The target is an HTH cro/C1-type domain-containing protein.

Target sequence: MNMFNPPHPGEFIKEVFLEPYGISYRTVAAKLKVSPSTFQRLIKQQSNVTPEMALRLSKTLGRSPESWLIMQDNYNLWQAKQNLNIDEVEKLAIPV

Starting minibinder sequence: PTKKEVIDAINAIIDAVFDELSKGVSPEMKEIGENIKKFTKKYVKEFIENAESPDPKAISKGLQIAGNGAAIYAQDVKDSQ

Predicted complex (target, then binder):
């Protein structure tokens, strides 16, 4: 899929799970068994979803752990595309 | 087309796709889908409103944003089954 401006997992969680129900960061952090500051950094898009966090998020909010990791990777890849001059990178010639 | 016309057209597509994805889902999954739909429409609106003009490139990018939301919801539906 050709992604354009895909969401950070933190923004997705905030808009889909927190704001519609008025659920606080502290409530979700308690369910995840992480510190409020750890969860707040994720919501503020200041940290990545790690494999451990993906497992915790999957249990607490649903989705597969792989789906959480893919969402993070899509965001990171799109950010990298904005900053990298990929045209200077060369293809490796494979001997036949 | 105006920015409003582009946003309305993309939103109609989002509505149709989400309605199709929601066939046969639980009420809980449908509510999640409504939240994702609203989130997706917000991203589309912000992008199109901030574009210099509603030209074909802007429309294509707005449709890709709509596709992001549809793909996210489709995965949630698949994971729930």
């Amino acid at each position: 899929m050709n992604m354009f401006n895909p969401p950070h997992p933190g923004e997705f969680i905030k808009e889909v799970f927190l704001e519609p129900y008025g659920i606080s960061y502290r409530t979700v952090a308690a369910k995840l068994k992480v510190s409020p500051s750890t969860f707040q950094r994720l919501i503020k898009q200041q940290s990545n979803v790690t494999p451990e966090m993906a497992l915790r998020l999957s249990k607490t909010l649903g989705r597969s752990p792989e789906s959480w990791l893919i969402m993070q990777d899509n965001y990171n890849l799109w950010q990298a595309k904005q900053n990298l001059n990929i045209d200077e990178v060369e293809k490796l010639a494979i001997p036949v | 087309p105006t920015k409003k016309e582009v946003i309305d057209a993309i939103n109609a597509i989002i509505d149709a796709v989400f309605d199709e994805l929601s066939k046969g889902v639980s009420p809980e999954m449908k509510e999640i889908g409504e939240n994702i739909k609203k989130f997706t429409k917000k991203y589309v609106k912000e992008f199109i409103e901030n574009a210099e003009s509603p030209d074909p490139k802007a429309i294509s990018k707005g449709l890709q944003i709509a596709g992001n939301g549809a793909a996210i919801y489709a995965q949630d539906v698949k994971d729930s089954q």

All structures and binding effects described here were computed, not measured.

## Step 1: I65M/D79H

The starting design served as the current lead, and two swaps were made in its helix 3. There, I65 rested against target F4, while D79 hydrogen-bonded to target S67 and the backbone of S64. The variant was predicted to bind worse. M65 still met F4, but H79 lay against target R63 and S64 without the hydrogen bonds. Elsewhere, binder Y43 lost target P7 and binder A71 lost target M1. The missing bonds may have mattered, though neither swap was tested alone.

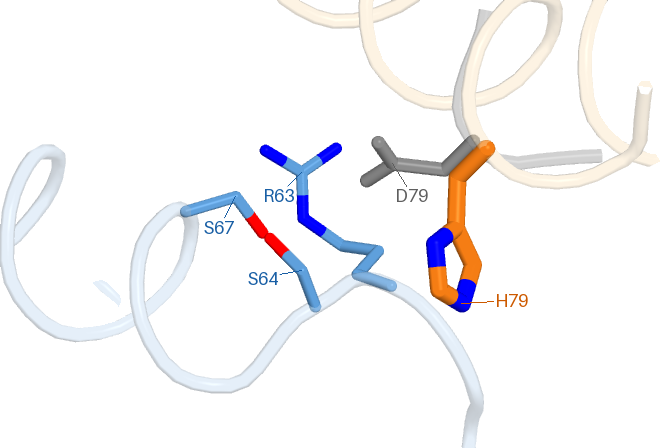
D79H beside target R63, S64 and S67, with the old side chain in gray, the new one in orange and target residues in blue. Throughout, dashed lines are the polar contacts of just the one model drawn; the text counts only contacts that most of the models share.

## Step 2: F39V

In binder helix 2, F39 spread its ring across target P7, E11, F12 and E15. With valine in its place, the design underperformed the current lead in silico. V39 reached only E15, and binder A71 and I72 lost touch with target M1 and M71, respectively. A short, branched side chain probably could not span this broad patch.

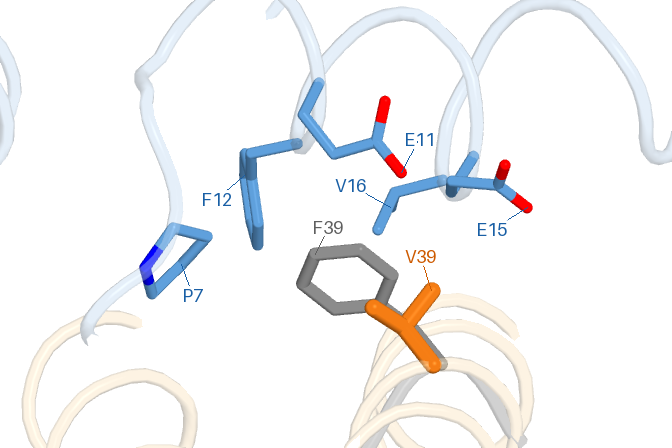
F39V with target P7, E11, F12, E15 and V16.

## Step 3: I72Q

Glutamine replaced I72 of binder helix 3, which nestled against target P7, F12 and M71 and made a backbone hydrogen bond to R63. The swap was predicted to diminish binding. Q72 retained only F12, suggesting that a polar amide was a poor match for this hydrophobic cluster.

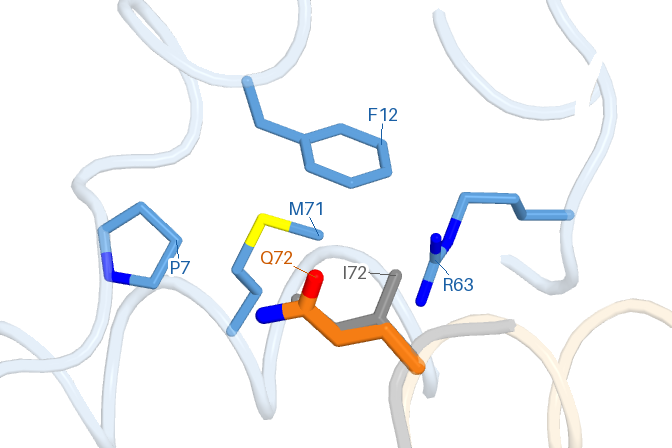
I72Q among target P7, F12, R63 and M71.

## Step 4: F39K/N68T

Binder F39, which covered target P7, E11, F12 and E15, became lysine. N68 in helix 3, which touched target M3 and hydrogen-bonded to the F4 backbone, became threonine. Predicted binding was far worse.

T68 preserved those contacts and added target P6, whereas K39 touched only E15. Binder K42 lost its salt bridge to E15, and binder Y43 left P7 and E11 to hydrogen-bond with E15. The disruption seemed centred on position 39, but a cost from T68 could not be excluded.

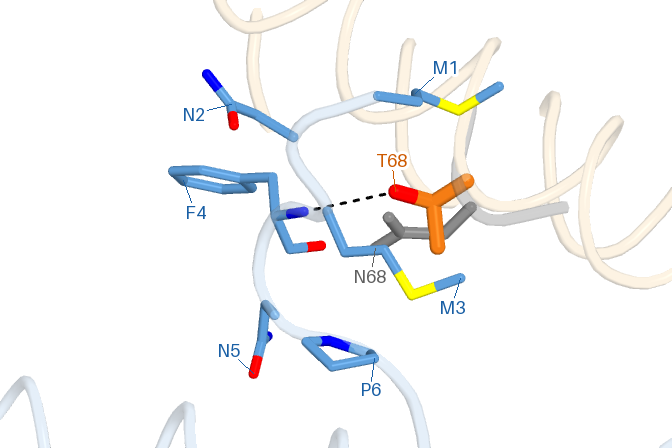
N68T alongside target residues M1 through P6.

## Step 5: F47R

F47, in binder helix 2, leaned on target F4 and was exchanged for arginine. The variant performed about as well in silico as the current lead, which was retained. R47 gave up F4 and only grazed target N5, so the original aromatic contact apparently contributed little.

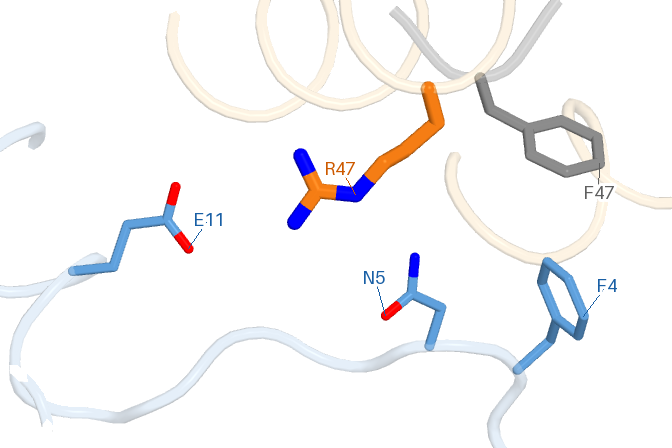
F47R near target F4, N5 and E11.

## Step 6: I72W

Tryptophan took the place of binder I72 against target P7, F12 and M71. This design was predicted to bind worse. W72 kept P7, F12 and the backbone hydrogen bond to target R63, but traded M71 for target M3. Hydrophobic character alone seemed insufficient: a large, flat ring may not fit a space that suits isoleucine.

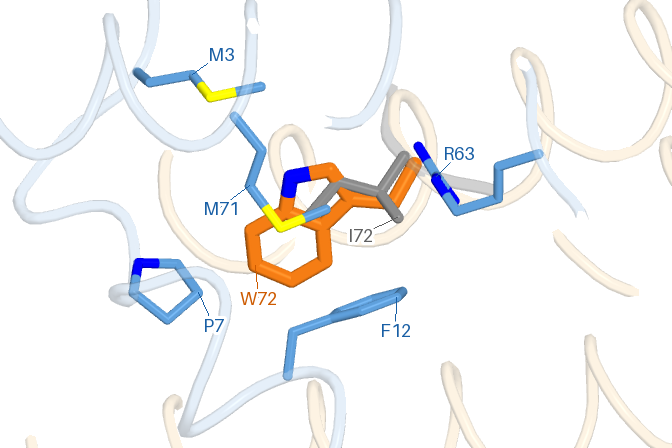
I72W with target M3, P7, F12, R63 and M71.

## Step 7: N35W/F39H

In binder helix 2, N35 touched target V16 and P20 and hydrogen-bonded to Y21 and the V16 backbone. It became tryptophan, while F39, on the patch around target F12, became histidine. The pair underperformed by a wide margin in silico. The binder could not be placed reliably on the target, leaving the new contacts, and each swap's share of the loss, unknown.

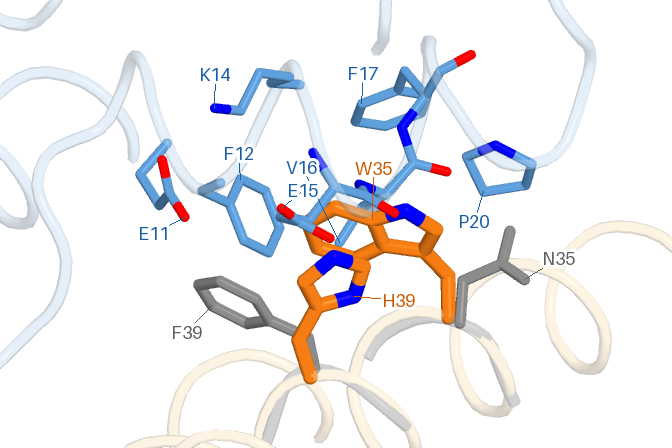
N35W/F39H laid onto the earlier design's pose, near target F12, E15, V16 and P20.

## Step 8: N35V/I36Q

Valine replaced binder N35, the hydrogen-bond partner of target V16 and Y21, and glutamine replaced its neighbour I36, which sat against target F12 and V16. Together they were predicted to diminish binding greatly, and no dependable bound arrangement emerged. Valine's side chain cannot hydrogen-bond, and glutamine would bring a polar group to a nonpolar surface, so either could have contributed.

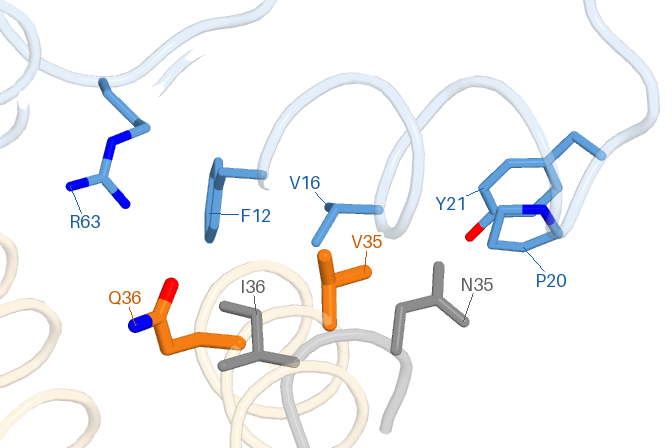
N35V/I36Q with target F12, V16, P20 and Y21.

## Step 9: Y43L

Y43 of binder helix 2, which lay against target P7 and E11, was changed to leucine. The variant outperformed the starting design in silico and became the current lead, carrying L43 forward. L43 merely brushed E11, so the contacts did not explain the gain. Perhaps the tyrosine had been awkward to accommodate, at a cost greater than its contacts repaid.

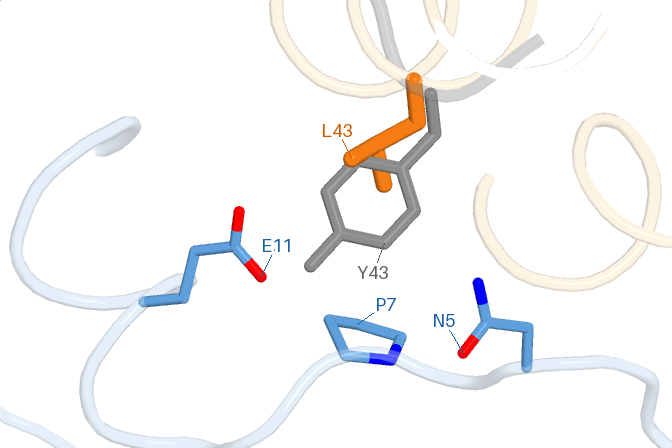
Y43L near target N5, P7 and E11.

## Step 10: N35D

Binder N35, still hydrogen-bonded to target Y21 and the V16 backbone, became aspartate. The design was predicted to bind far worse than the current lead. D35 touched target V16, P20 and Y21 and kept the bond to Y21, but the backbone bond disappeared. Although the two side chains are similar in shape, only asparagine has an NH2 group to donate to a backbone carbonyl. Putting a negative charge in that donor's place probably compounded the loss.

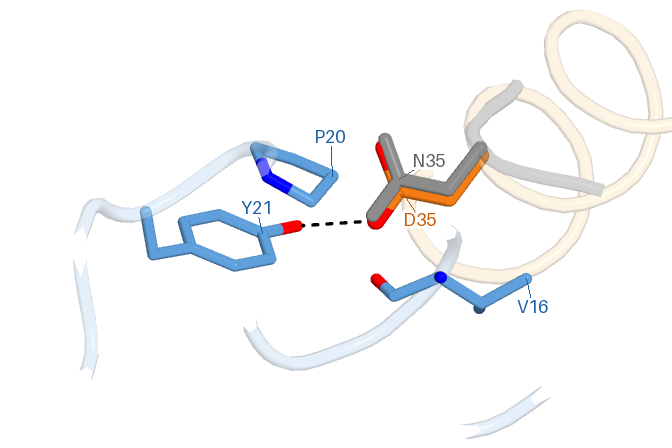
N35D beside target V16, P20 and Y21.

## Step 11: N68F/I72D

In the current lead, N68 touched target M3 and P6 and hydrogen-bonded to the F4 backbone, while I72 met target P7, F12 and M71. Swapping them for phenylalanine and aspartate, respectively, was predicted to diminish binding. F68 contacted M3 and P7 without the hydrogen bond. D72 kept F12 and formed a salt bridge with target R63, which apparently did not make up for the combined losses.

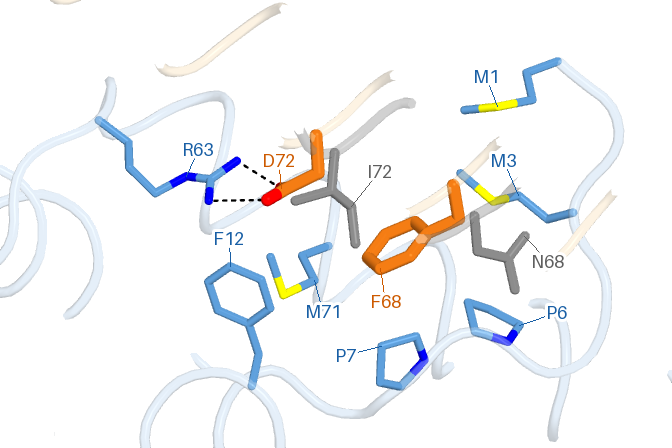
N68F/I72D among target M3, P6, P7, F12, R63 and M71.

## Step 12: L43R

Arginine was substituted for binder L43, which only skimmed target E11. Predicted binding was essentially unchanged, and leucine stayed. R43 reached target P7 and hydrogen-bonded to the N5 backbone, to no evident benefit. That such different residues did equally well suggested that the gain in step 9 came mainly from removing tyrosine.

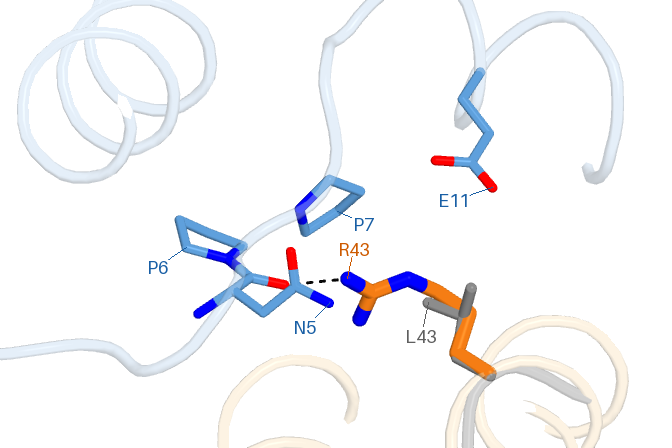
L43R with target N5, P6, P7 and E11.

## Step 13: I65L/I72R

Binder I65, next to target F4, became leucine, and I72, against target P7, F12 and M71, became arginine. In silico, the variant underperformed the current lead. L65 maintained the F4 contact, while R72 held P7 and F12 but not M71. The loss of M71 echoed the earlier swaps at position 72, although the effect of L65 was not separated out.

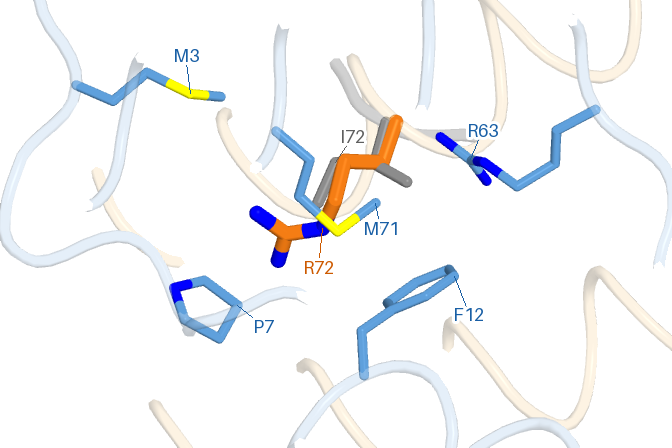
I72R among target M3, P7, F12, R63 and M71.

## Step 14: F39Y/I72V

Tyrosine replaced binder F39, which now spanned target P7, E11, F12, E15 and V16, and valine replaced I72 at target P7, F12 and M71. The result was predicted to bind far worse. Y39 gained a hydrogen bond to E11 but lost V16, and V72 lost P7. Adding a hydroxyl and removing a methyl group are modest changes, so at least one of these sites probably demanded a close fit.

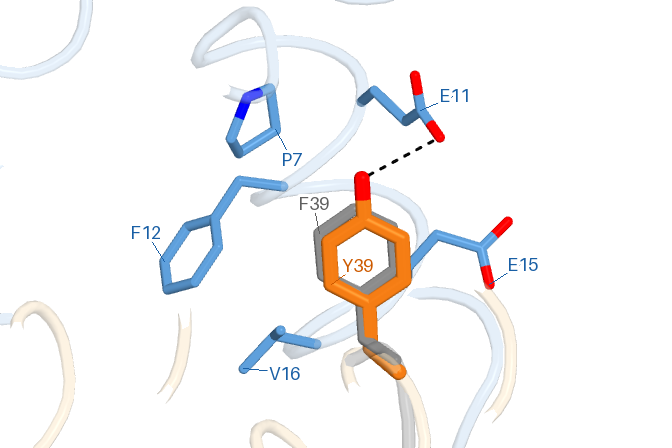
F39Y against target P7, E11, F12, E15 and V16.

## Step 15: F47L

Binder F47, in contact with target F4, was changed to leucine. The design was on a par with the current lead in silico and was not adopted. L47 still touched F4. As in step 5, an aromatic ring appeared dispensable here.

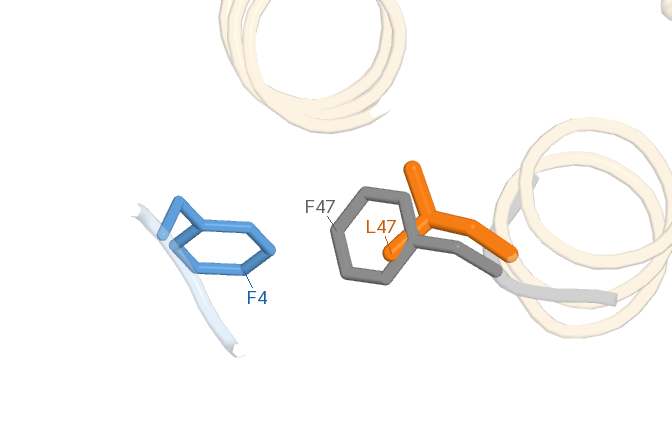
F47L beside target F4.

## Step 16: E31N/D79M

E31 in binder helix 2, which rested on target Y21 and hydrogen-bonded to it, became asparagine. Binder D79, bonded to target S64, became methionine. The swaps were predicted to leave binding about the same, and neither was kept. N31 preserved the bond to Y21, while M79 scarcely reached S64. Unless opposing effects cancelled, neither negative charge was essential.

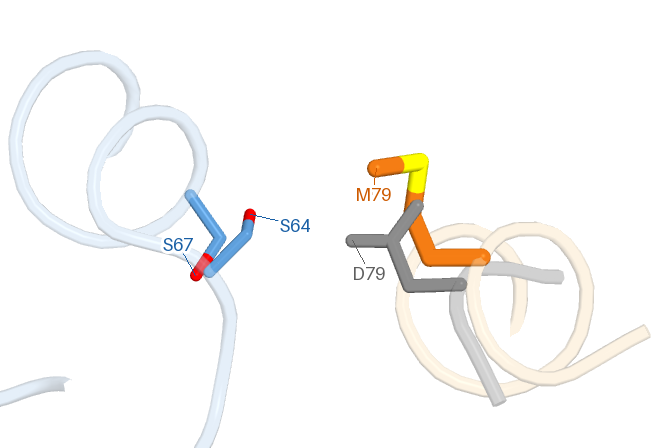
D79M near target S64 and S67.

## Step 17: K61R

K61 of binder helix 3 lay along target F4 and was swapped for arginine. Computed binding hardly moved, so the current lead stood. R61 also met F4, plausibly because both residues offer an aliphatic stalk ending in a positive charge.

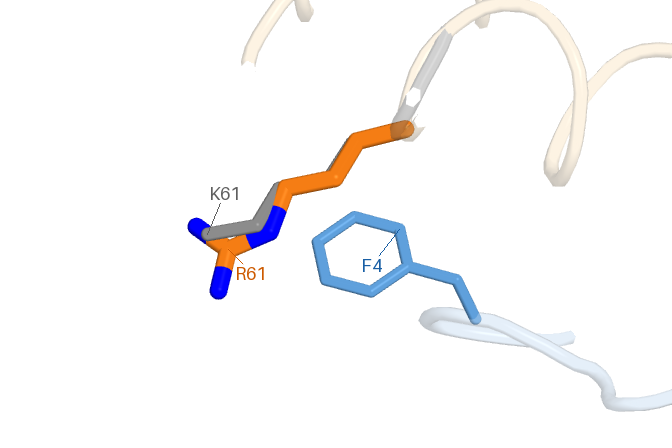
K61R next to target F4.

## Step 18: N35F

Phenylalanine replaced binder N35, whose amide bonded to target Y21 and the V16 backbone. The variant underperformed in silico. F35 pressed against target V16, P20 and Y21 but made neither hydrogen bond. As with aspartate, filling the site seemed no substitute for donating a bond to the backbone.

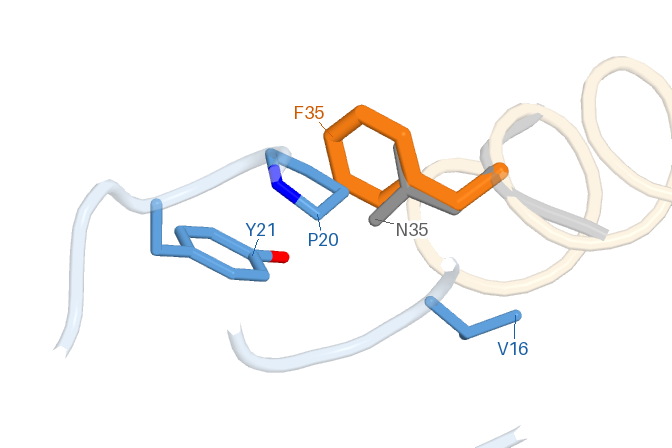
N35F with target V16, P20 and Y21.

## Step 19: I32L/K61Q

I32 in binder helix 2, which had no consistent contact with the target, became leucine, and binder K61, on target F4, became glutamine. The pair was predicted to boost binding, and both swaps entered the current lead. L32 reached target F17 and Q61 stayed on F4, although binder I72 lost target P7. Leucine branches farther from the backbone than isoleucine, which may have allowed the new hydrophobic contact, but the gain could not be assigned to either swap alone.

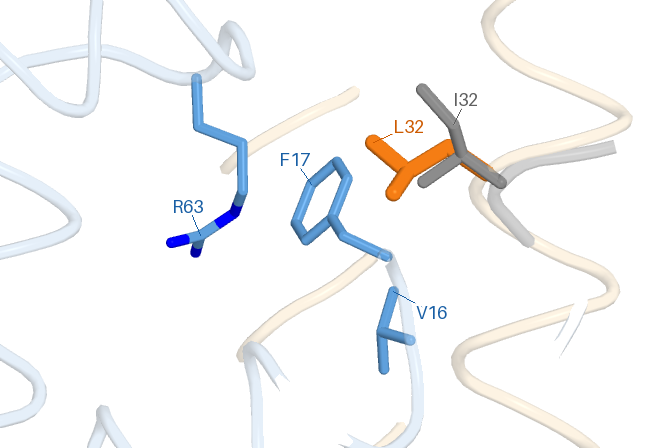
I32L near target V16, F17 and R63.

## The resulting design

The best design of the series carried I32L/Y43L/K61Q and was predicted to bind far better than the start, with a confidently modelled interface.

Final sequence: PTKKEVIDAINAIIDAVFDELSKGVSPEMKELGENIKKFTKKLVKEFIENAESPDPKAISQGLQIAGNGAAIYAQDVKDSQ

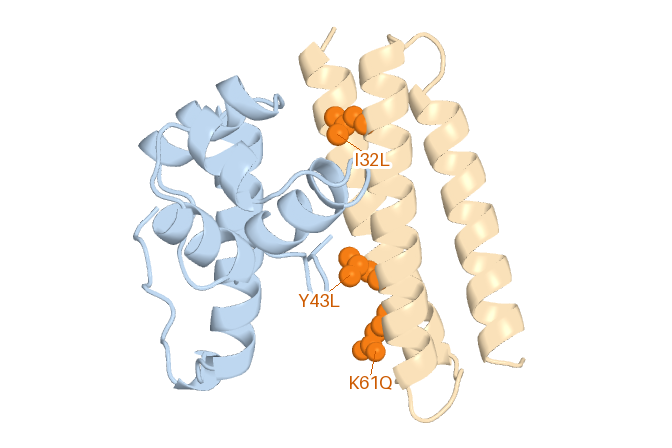
The whole final complex, with the target in pale blue, the binder in pale orange and side chains that differ from the start as orange spheres.

Against this target, the predictions favored a closely fitted hydrophobic centre: binder F39 across target P7, E11, F12, E15 and V16, and binder I72 against target F12 and M71. Beside it, they favored asparagine at position 35, hydrogen-bonded to target Y21 and the V16 backbone. Every variant that altered one of these positions underperformed in silico.

The modelled interface also retained binder I36 on target F12 and V16, binder N68 bonded to the target F4 backbone, and salt bridges from binder K42 and D76 to target E15 and R63, respectively, though none was tested alone. Leucine at 32, facing target F17, was favored together with glutamine at 61, and leucine or arginine was preferable to tyrosine at 43. Binder positions 47 and 61, and probably 31 and 79, were more permissive.

The predictions argued against shrinking F39, placing polar or oversized residues at 72, and replacing the amide at 35, especially with a negative charge. Extra hydrogen bonds or salt bridges did not rescue designs that disturbed this centre.